Single substitutions in a nanobody designed against a DUF302 domain-containing protein

The starting design is a 112-residue nanobody (VHH) modelled against a mainly helical surface of a DUF302 domain-containing protein from a Bacteroidia bacterium. Nothing here is measured in the laboratory: all structures and binding outcomes are computed predictions.

Target sequence: MFIENNSRFDFDTTVEKIRELVANGGWSLLHVHDIKGIIGNKGYDVLPVTVMEVCKAPLSAKILGSDDDRAISVMMPCRISVYQKGNGDVVIGRMDAASMATGMEGAGAEVMLEAFRQMEEILAPVLV

Starting design: EVQLVESGGGLVQAGGSLRLSCVASGIDLSKAPLAWYRQPPGNERDWVATIIKGITEYADSVKGRFTVSRDNAKNTLYLQMNSLEPEDTATYYCWDIYNSIWGQGTLVTVSS

Predicted starting complex, target first:
Amino acid sequence: MFIENNSRFDFDTTVEKIRELVANGGWSLLHVHDIKGIIGNKGYDVLPVTVMEVCKAPLSAKILGSDDDRAISVMMPCRISVYQKGNGDVVIGRMDAASMATGMEGAGAEVMLEAFRQMEEILAPVLV
Amino acid sequence: EVQLVESGGGLVQAGGSLRLSCVASGIDLSKAPLAWYRQPPGNERDWVATIIKGITEYADSVKGRFTVSRDNAKNTLYLQMNSLEPEDTATYYCWDIYNSIWGQGTLVTVSS
């Protein structure tokens, strides 16, 4: 369901490097959710976790241009999670979109595989 | 230990064909997303093709000329390259995307 890899950097550096890599890869960073901060404001304490919403408009347009594939919008925009574990490890988590594409039919599967490949290429420099 | 080893590169005339192999050890290629990339001399590494199970995708520059496939019994990824052009000259690499493991590469030279 998910792909998780350790980051070679600390939490803050990992987030900053991913922001740079996303932009350099021609993807848009739509939102950054500081989940620890958000639920901390509600009185709950958790270890650091930030979720980044990213999008590549040409890929999104290909998927959303066919009624057969528009249900994929449930998983859009792509999300990258950066979280720190109790042992100090910083982890980069995302959906296994390649495996999900194998459960699909038609052109949407190919576009989902391309989005997956581009995202994994973008993330590779920060992974252990 | 995970390893990927490319082979099948060489010198070929424009219009010719080559078949590259990427033999894996330490992983099960039958379920993994795998890719071919190439690095032309003095240039950045470029994406060529991706495969997971029966789903394939190709860069526009190679569509219709290149075909990626796998033989699960041999744990081997293939790249069939037809109608080769001098612009296809590059070192070709296979990439195991889940593990972020690259092969050492195999050189393809296409002469005009």

Residues are numbered sequentially along each chain, not by an antibody scheme. In CDR1 of the binder, Pro33 rests on target Ala98 and Phe116. In CDR2, Thr50, Ile52, Lys53 and Ile55 together cover target Ala98, Ala101, Thr102 and Leu113, while Glu57 meets target Glu114. In CDR3, Trp95, Ile97 and Tyr98 span target Ile3, Asp96, Phe116, Glu120 and Glu121. The framework also takes part: Tyr37 hydrogen-bonds to target Arg117 and Glu121, and Trp47 lies against target Glu114 and Arg117. Each trial makes one substitution in the running best, initially the starting design, and is compared with it.

Trial 1. W95E replaces the CDR3 tryptophan, which lies against target Glu120 and Glu121, with glutamate. Between W95E and the running best, predicted binding favors the running best by a wide margin, and the substitution is dropped. The variant cannot be placed on the target with confidence. It probably suffers both from losing a broad ring that covers the glutamate side chains and from bringing a negative charge close to them.

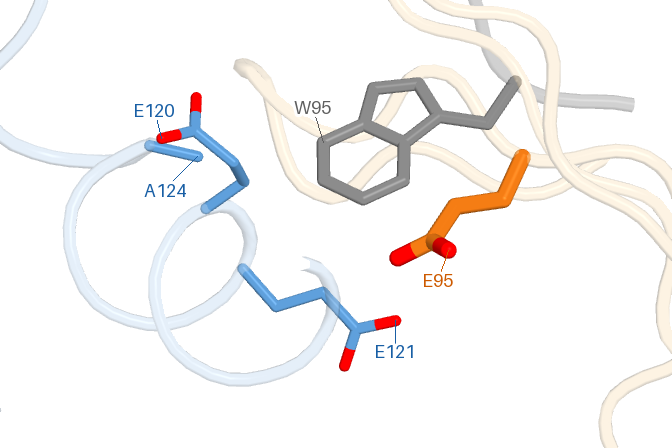
W95E near target Glu120, Glu121 and Ala124, with the old side chain in gray, the new one in orange and the target's residues in blue. Each close-up shows one of several predicted models, with close polar atoms joined by dashes; a bond that most other predictions lack is treated as absent in the text.

Trial 2. Y98W enlarges the CDR3 tyrosine, which contacts target Ile3, Asp96 and Phe116 and hydrogen-bonds to Asp96. The Y98W variant is predicted to bind the target far worse, and Tyr98 stays. No reliable binding arrangement emerges. Tryptophan is also aromatic, but it is wider and has no hydroxyl, so it may be unable to fit beside Ile3 and Phe116 while reaching Asp96.

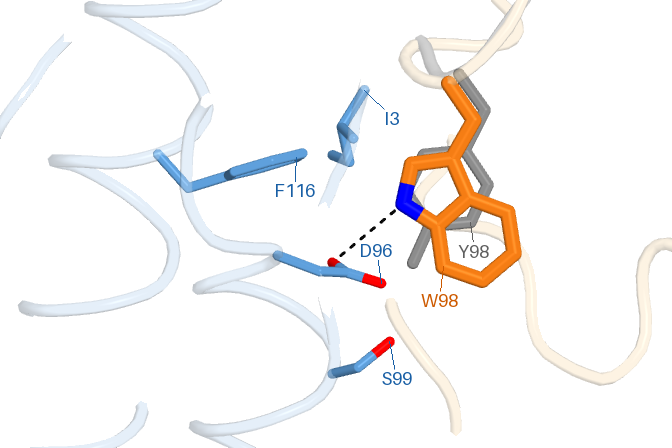
Y98W with target Ile3, Asp96, Ser99 and Phe116.

Trial 3. Y98S puts a small hydroxyl-bearing side chain in place of the same tyrosine and its contacts with target Ile3, Asp96 and Phe116. The predicted effect on binding is strongly unfavorable, and serine is not adopted. Again the model settles on no convincing complex. Serine is probably too short to put its hydroxyl where tyrosine does, and it offers little surface to the nonpolar neighbors.

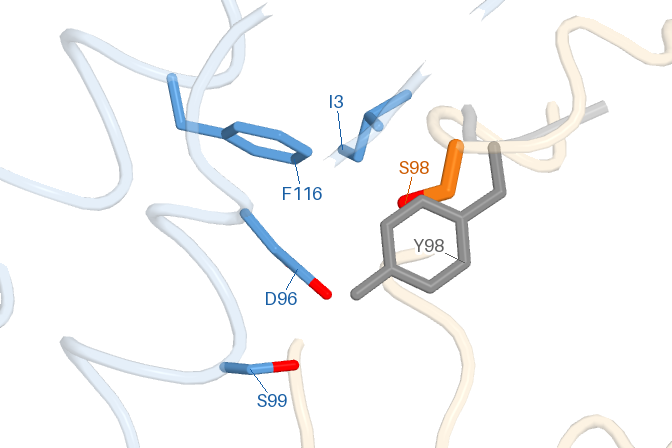
Y98S with target Ile3, Asp96, Ser99 and Phe116.

Trial 4. L29V shortens a CDR1 leucine that has no lasting contact with the target. According to the structural model, L29V increases binding, and the variant becomes the running best. Val29 likewise stays clear of the target, and binder Tyr37 loses its hydrogen bond to target Glu121. The contacts do not explain the gain; an indirect effect on the shape of CDR1 is one possibility.

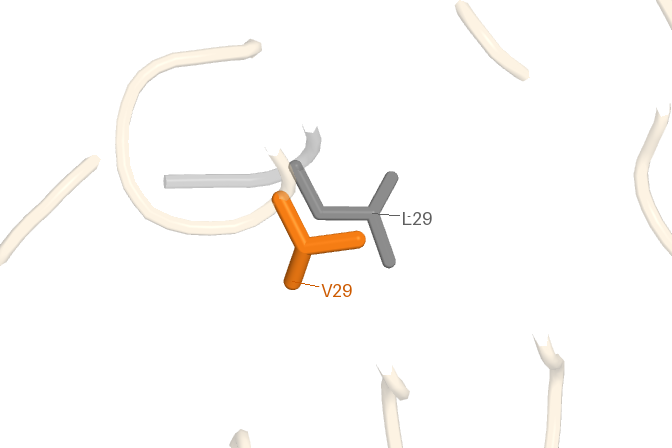
L29V, with no target residue close enough to be drawn.

Trial 5. Y98I substitutes a branched aliphatic side chain for the tyrosine that links target Ile3 and Phe116 with Asp96. Against Y98I, the running best holds a large advantage in predicted binding and is retained. Ile98 still touches Ile3 and Phe116 but loses Asp96 altogether. Elsewhere, binder Ile52 gains target Phe116, while binder Pro33, Thr50 and Ile55 lose target Ala98, Leu113 and Ala101, respectively. These scattered changes suggest that the tyrosine helps set how the whole nanobody sits.

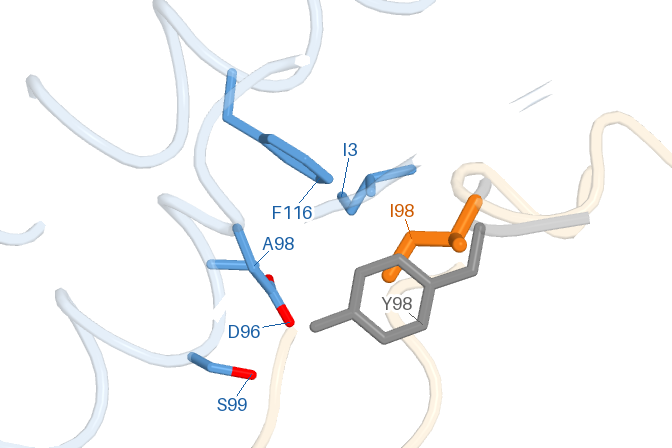
Y98I with target Ile3, Asp96, Ala98, Ser99 and Phe116.

Trial 6. E57P replaces a CDR2 glutamate that lies against target Glu114, hydrogen-bonding to its backbone while sitting near its like charge. The E57P variant is expected to bind the target far better and becomes the running best, with Val29 carried along. Pro57 rests on target Glu110 and Leu113, and the hydrogen bond from binder Tyr37 to target Glu121 returns. A compact, uncharged residue probably suits this acidic stretch better than a long, charged one, even at the cost of the bond to the Glu114 backbone.

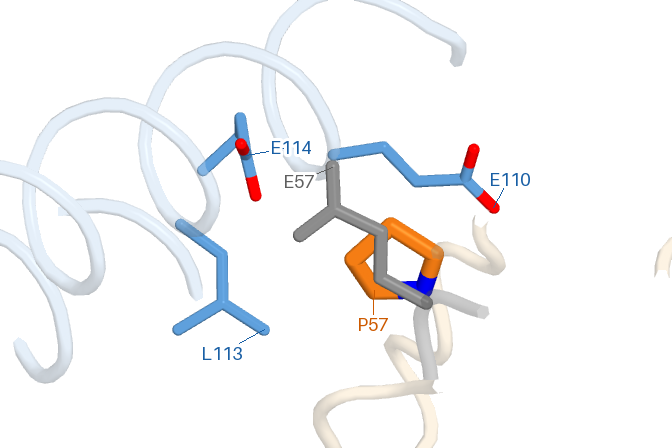
E57P with target Glu110, Leu113 and Glu114.

Trial 7. Y98H exchanges the tyrosine, which touches target Ile3 and Phe116 and hydrogen-bonds to Asp96, for a smaller polar ring. The substitution is computed to be highly unfavorable for binding and is discarded. His98 retains Ile3, Phe116 and even the hydrogen bond, but otherwise loses its close fit against Asp96, and binder Tyr37 loses its bond to target Glu121. A hydrogen bond to Asp96 therefore seems insufficient without the length and surface of tyrosine.

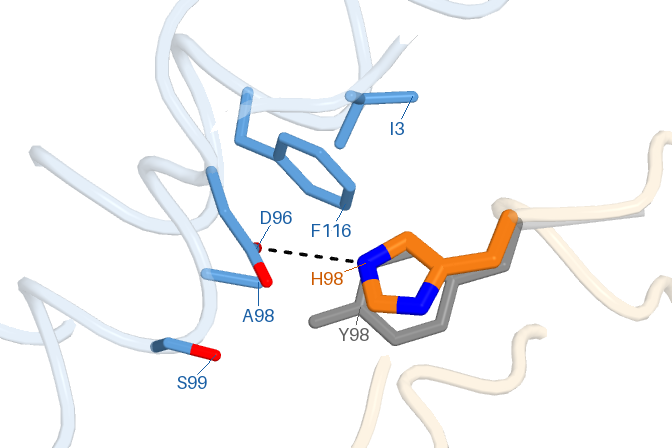
Y98H with target Ile3, Asp96, Ala98, Ser99 and Phe116.

Trial 8. I52V removes a methyl group from the CDR2 isoleucine that contacts target Ala98, Thr102 and Leu113. In the structural model, I52V leaves binding essentially unaffected, and the running best keeps Ile52. Val52 holds on to Thr102 and Leu113 but no longer reaches Ala98, which suggests that the isoleucine gains little from that contact.

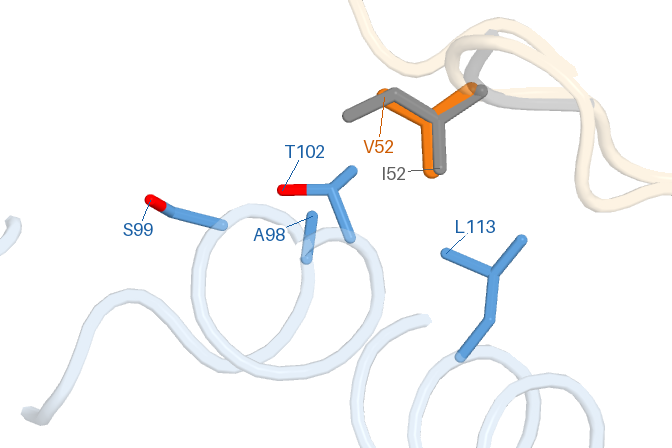
I52V with target Ala98, Ser99, Thr102 and Leu113.

Trial 9. P57G removes the proline ring that rests on target Glu110 and Leu113. In predicted binding, P57G and the running best roughly tie, so Pro57 remains. Gly57 only grazes Glu110, and binder Ile55 loses a contact it had acquired with that same target residue. Since flexible glycine does about as well as rigid proline, the gain in trial 6 probably owes more to removing the glutamate than to the proline's stiffness or contacts.

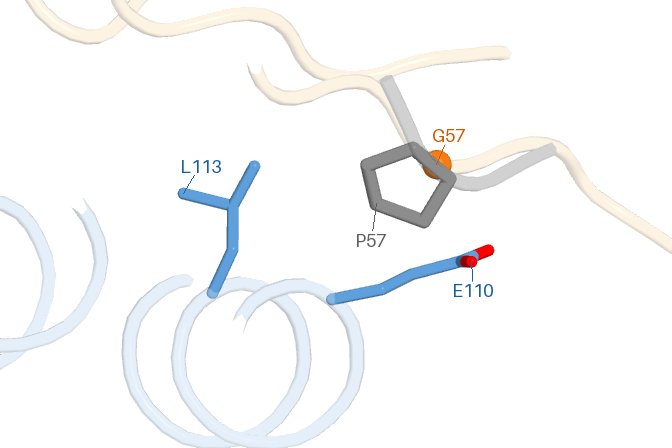
P57G with target Glu110 and Leu113.

Trial 10. I97H places a polar ring at the CDR3 position where isoleucine lies against target Phe116 and Glu120. The I97H variant is predicted to bind much more weakly and is set aside. Its position on the target is uncertain, so no new contacts can be assigned. A branched nonpolar side chain likely fits against Phe116 better than a flat imidazole, whose nitrogens need hydrogen-bonding partners when buried.

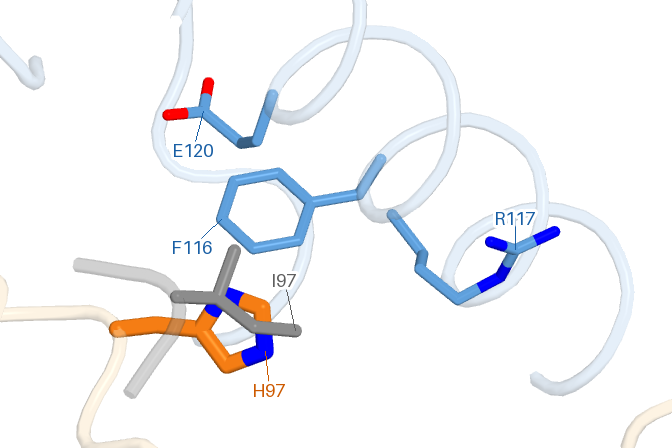
I97H with target Phe116, Arg117 and Glu120.

Trial 11. Y98L puts leucine in place of the tyrosine that bonds to target Asp96 and adjoins Ile3 and Phe116. The modelled effect on binding is very unfavorable, and tyrosine is kept. Like isoleucine, Leu98 preserves the contacts with Ile3 and Phe116 and gives up Asp96. Taken together, the substitutions here suggest that the site needs a ring of the proper size and a well-placed polar tip at once.

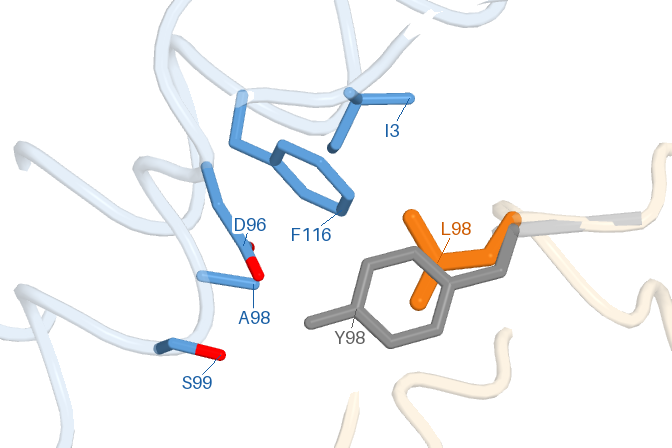
Y98L with target Ile3, Asp96, Ala98, Ser99 and Phe116.

Trial 12. I52F introduces an aromatic ring where the CDR2 isoleucine meets target Ala98, Thr102 and Leu113. The structural model indicates that I52F increases binding, and the variant, which retains Val29 and Pro57, becomes the running best. Phe52 touches the same target residues, and binder Ile97 gains a contact with target Arg117. The ring may cover this largely nonpolar patch more fully than either isoleucine or valine, which perform alike.

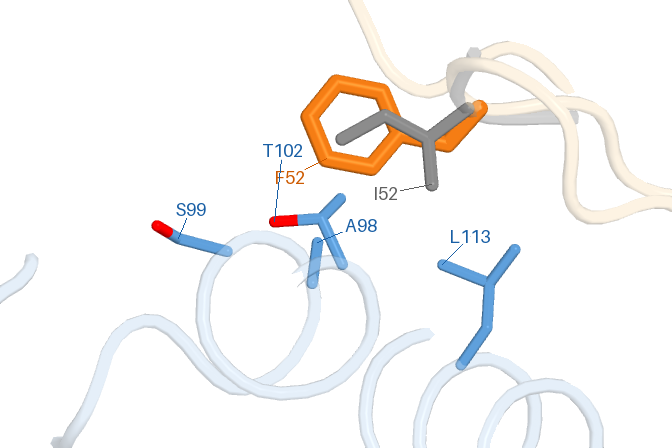
I52F with target Ala98, Ser99, Thr102 and Leu113.

Trial 13. W95D replaces the tryptophan over target Glu120 and Glu121 with a short acidic residue. The advantage in predicted binding goes heavily to the running best, which keeps Trp95. As with glutamate, the model finds no dependable placement. Both replacements remove the ring and add a negative charge beside acidic target residues, so these likely causes cannot be separated.

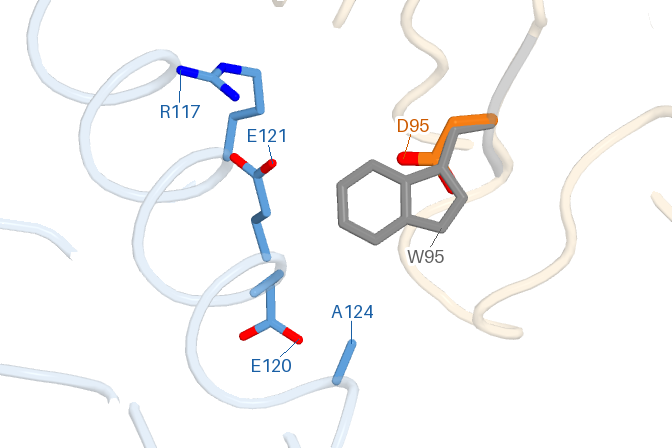
W95D, with the variant laid onto the earlier design's pose, near target Arg117, Glu120, Glu121 and Ala124.

Trial 14. I55V trims a CDR2 isoleucine that now contacts target Ala101, Thr102, Ala109, Glu110 and Leu113. The I55V variant is expected to bind about equally well, and Ile55 stays. Val55 keeps Ala109, Glu110 and Leu113 while losing Ala101 and Thr102. The lost contacts apparently add little, perhaps because binder Phe52 also covers Thr102.

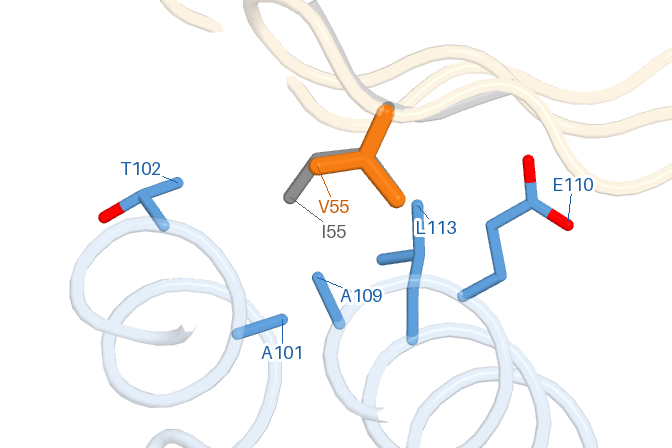
I55V with target Ala101, Thr102, Ala109, Glu110 and Leu113.

Trial 15. K53Q replaces a CDR2 lysine, in contact only with target Thr102, with neutral glutamine. The substitution has no appreciable effect on predicted binding and is not carried forward. Gln53 merely brushes Thr102. The lysine has no charged partner among its contacts, so both its charge and its hold on Thr102 are probably dispensable.

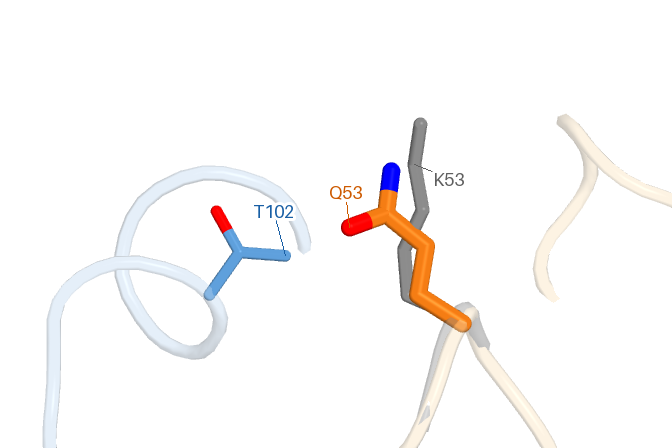
K53Q with target Thr102.

Trial 16. P57K puts a long, positively charged side chain where proline meets target Glu110 and Leu113. According to the structural model, P57K sharply decreases binding, and Pro57 is retained. The variant has no well-defined position on the target, although lysine might seem a natural partner for the nearby glutamates. With glutamate and lysine both faring poorly and proline and glycine both faring well, the site appears to prefer a small neutral residue to a long side chain of either charge.

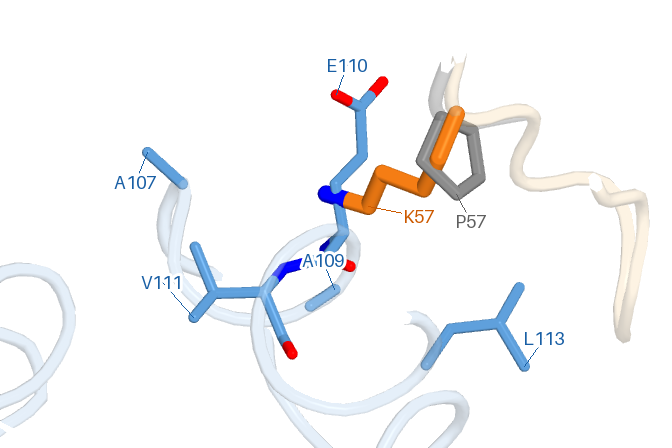
P57K, with the variant laid onto the earlier design's pose, near target Ala109, Glu110, Val111 and Leu113.

The best design overall is that of trial 12, carrying L29V, I52F and E57P. It is predicted to bind far better than the starting design, and its interface is modelled with confidence.

Final design: EVQLVESGGGLVQAGGSLRLSCVASGIDVSKAPLAWYRQPPGNERDWVATIFKGITPYADSVKGRFTVSRDNAKNTLYLQMNSLEPEDTATYYCWDIYNSIWGQGTLVTVSS

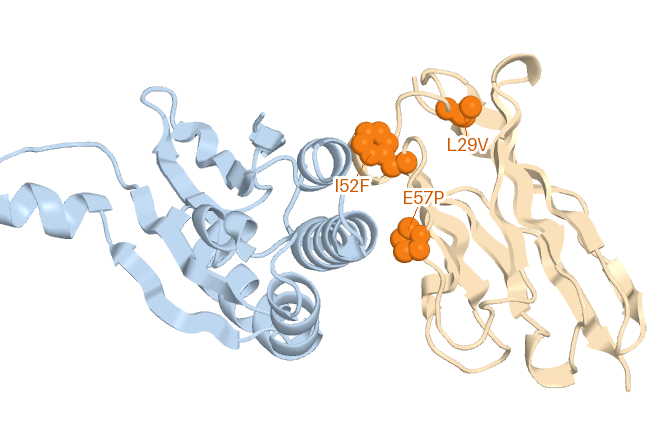
The whole final complex, with the target in pale blue, the binder in pale orange and the side chains that differ from the start as orange spheres.

For this target, the predictions favor a binder anchored through CDR3. Tyrosine at binder position 98 joins nonpolar contact with target Ile3 and Phe116 to a hydrogen bond with Asp96, and none of the replacements tried comes close. Tryptophan at 95 covers target Glu120 and Glu121, and nonpolar isoleucine at 97 lies against Phe116. Binder Pro33, Tyr37, Trp47 and Thr50 also contribute contacts, but their requirements are untested.

In CDR2, the predictions favor phenylalanine at 52, over target Ala98, Thr102 and Leu113, and a small uncharged residue at 57, either proline or glycine. Position 55 accepts isoleucine or valine, and position 53 lysine or glutamine. Away from the interface, valine is preferred to leucine at 29 for reasons that remain unclear. The predictions argue against acidic residues at 95, histidine at 97, any of the tested departures from tyrosine at 98, and long charged side chains at 57.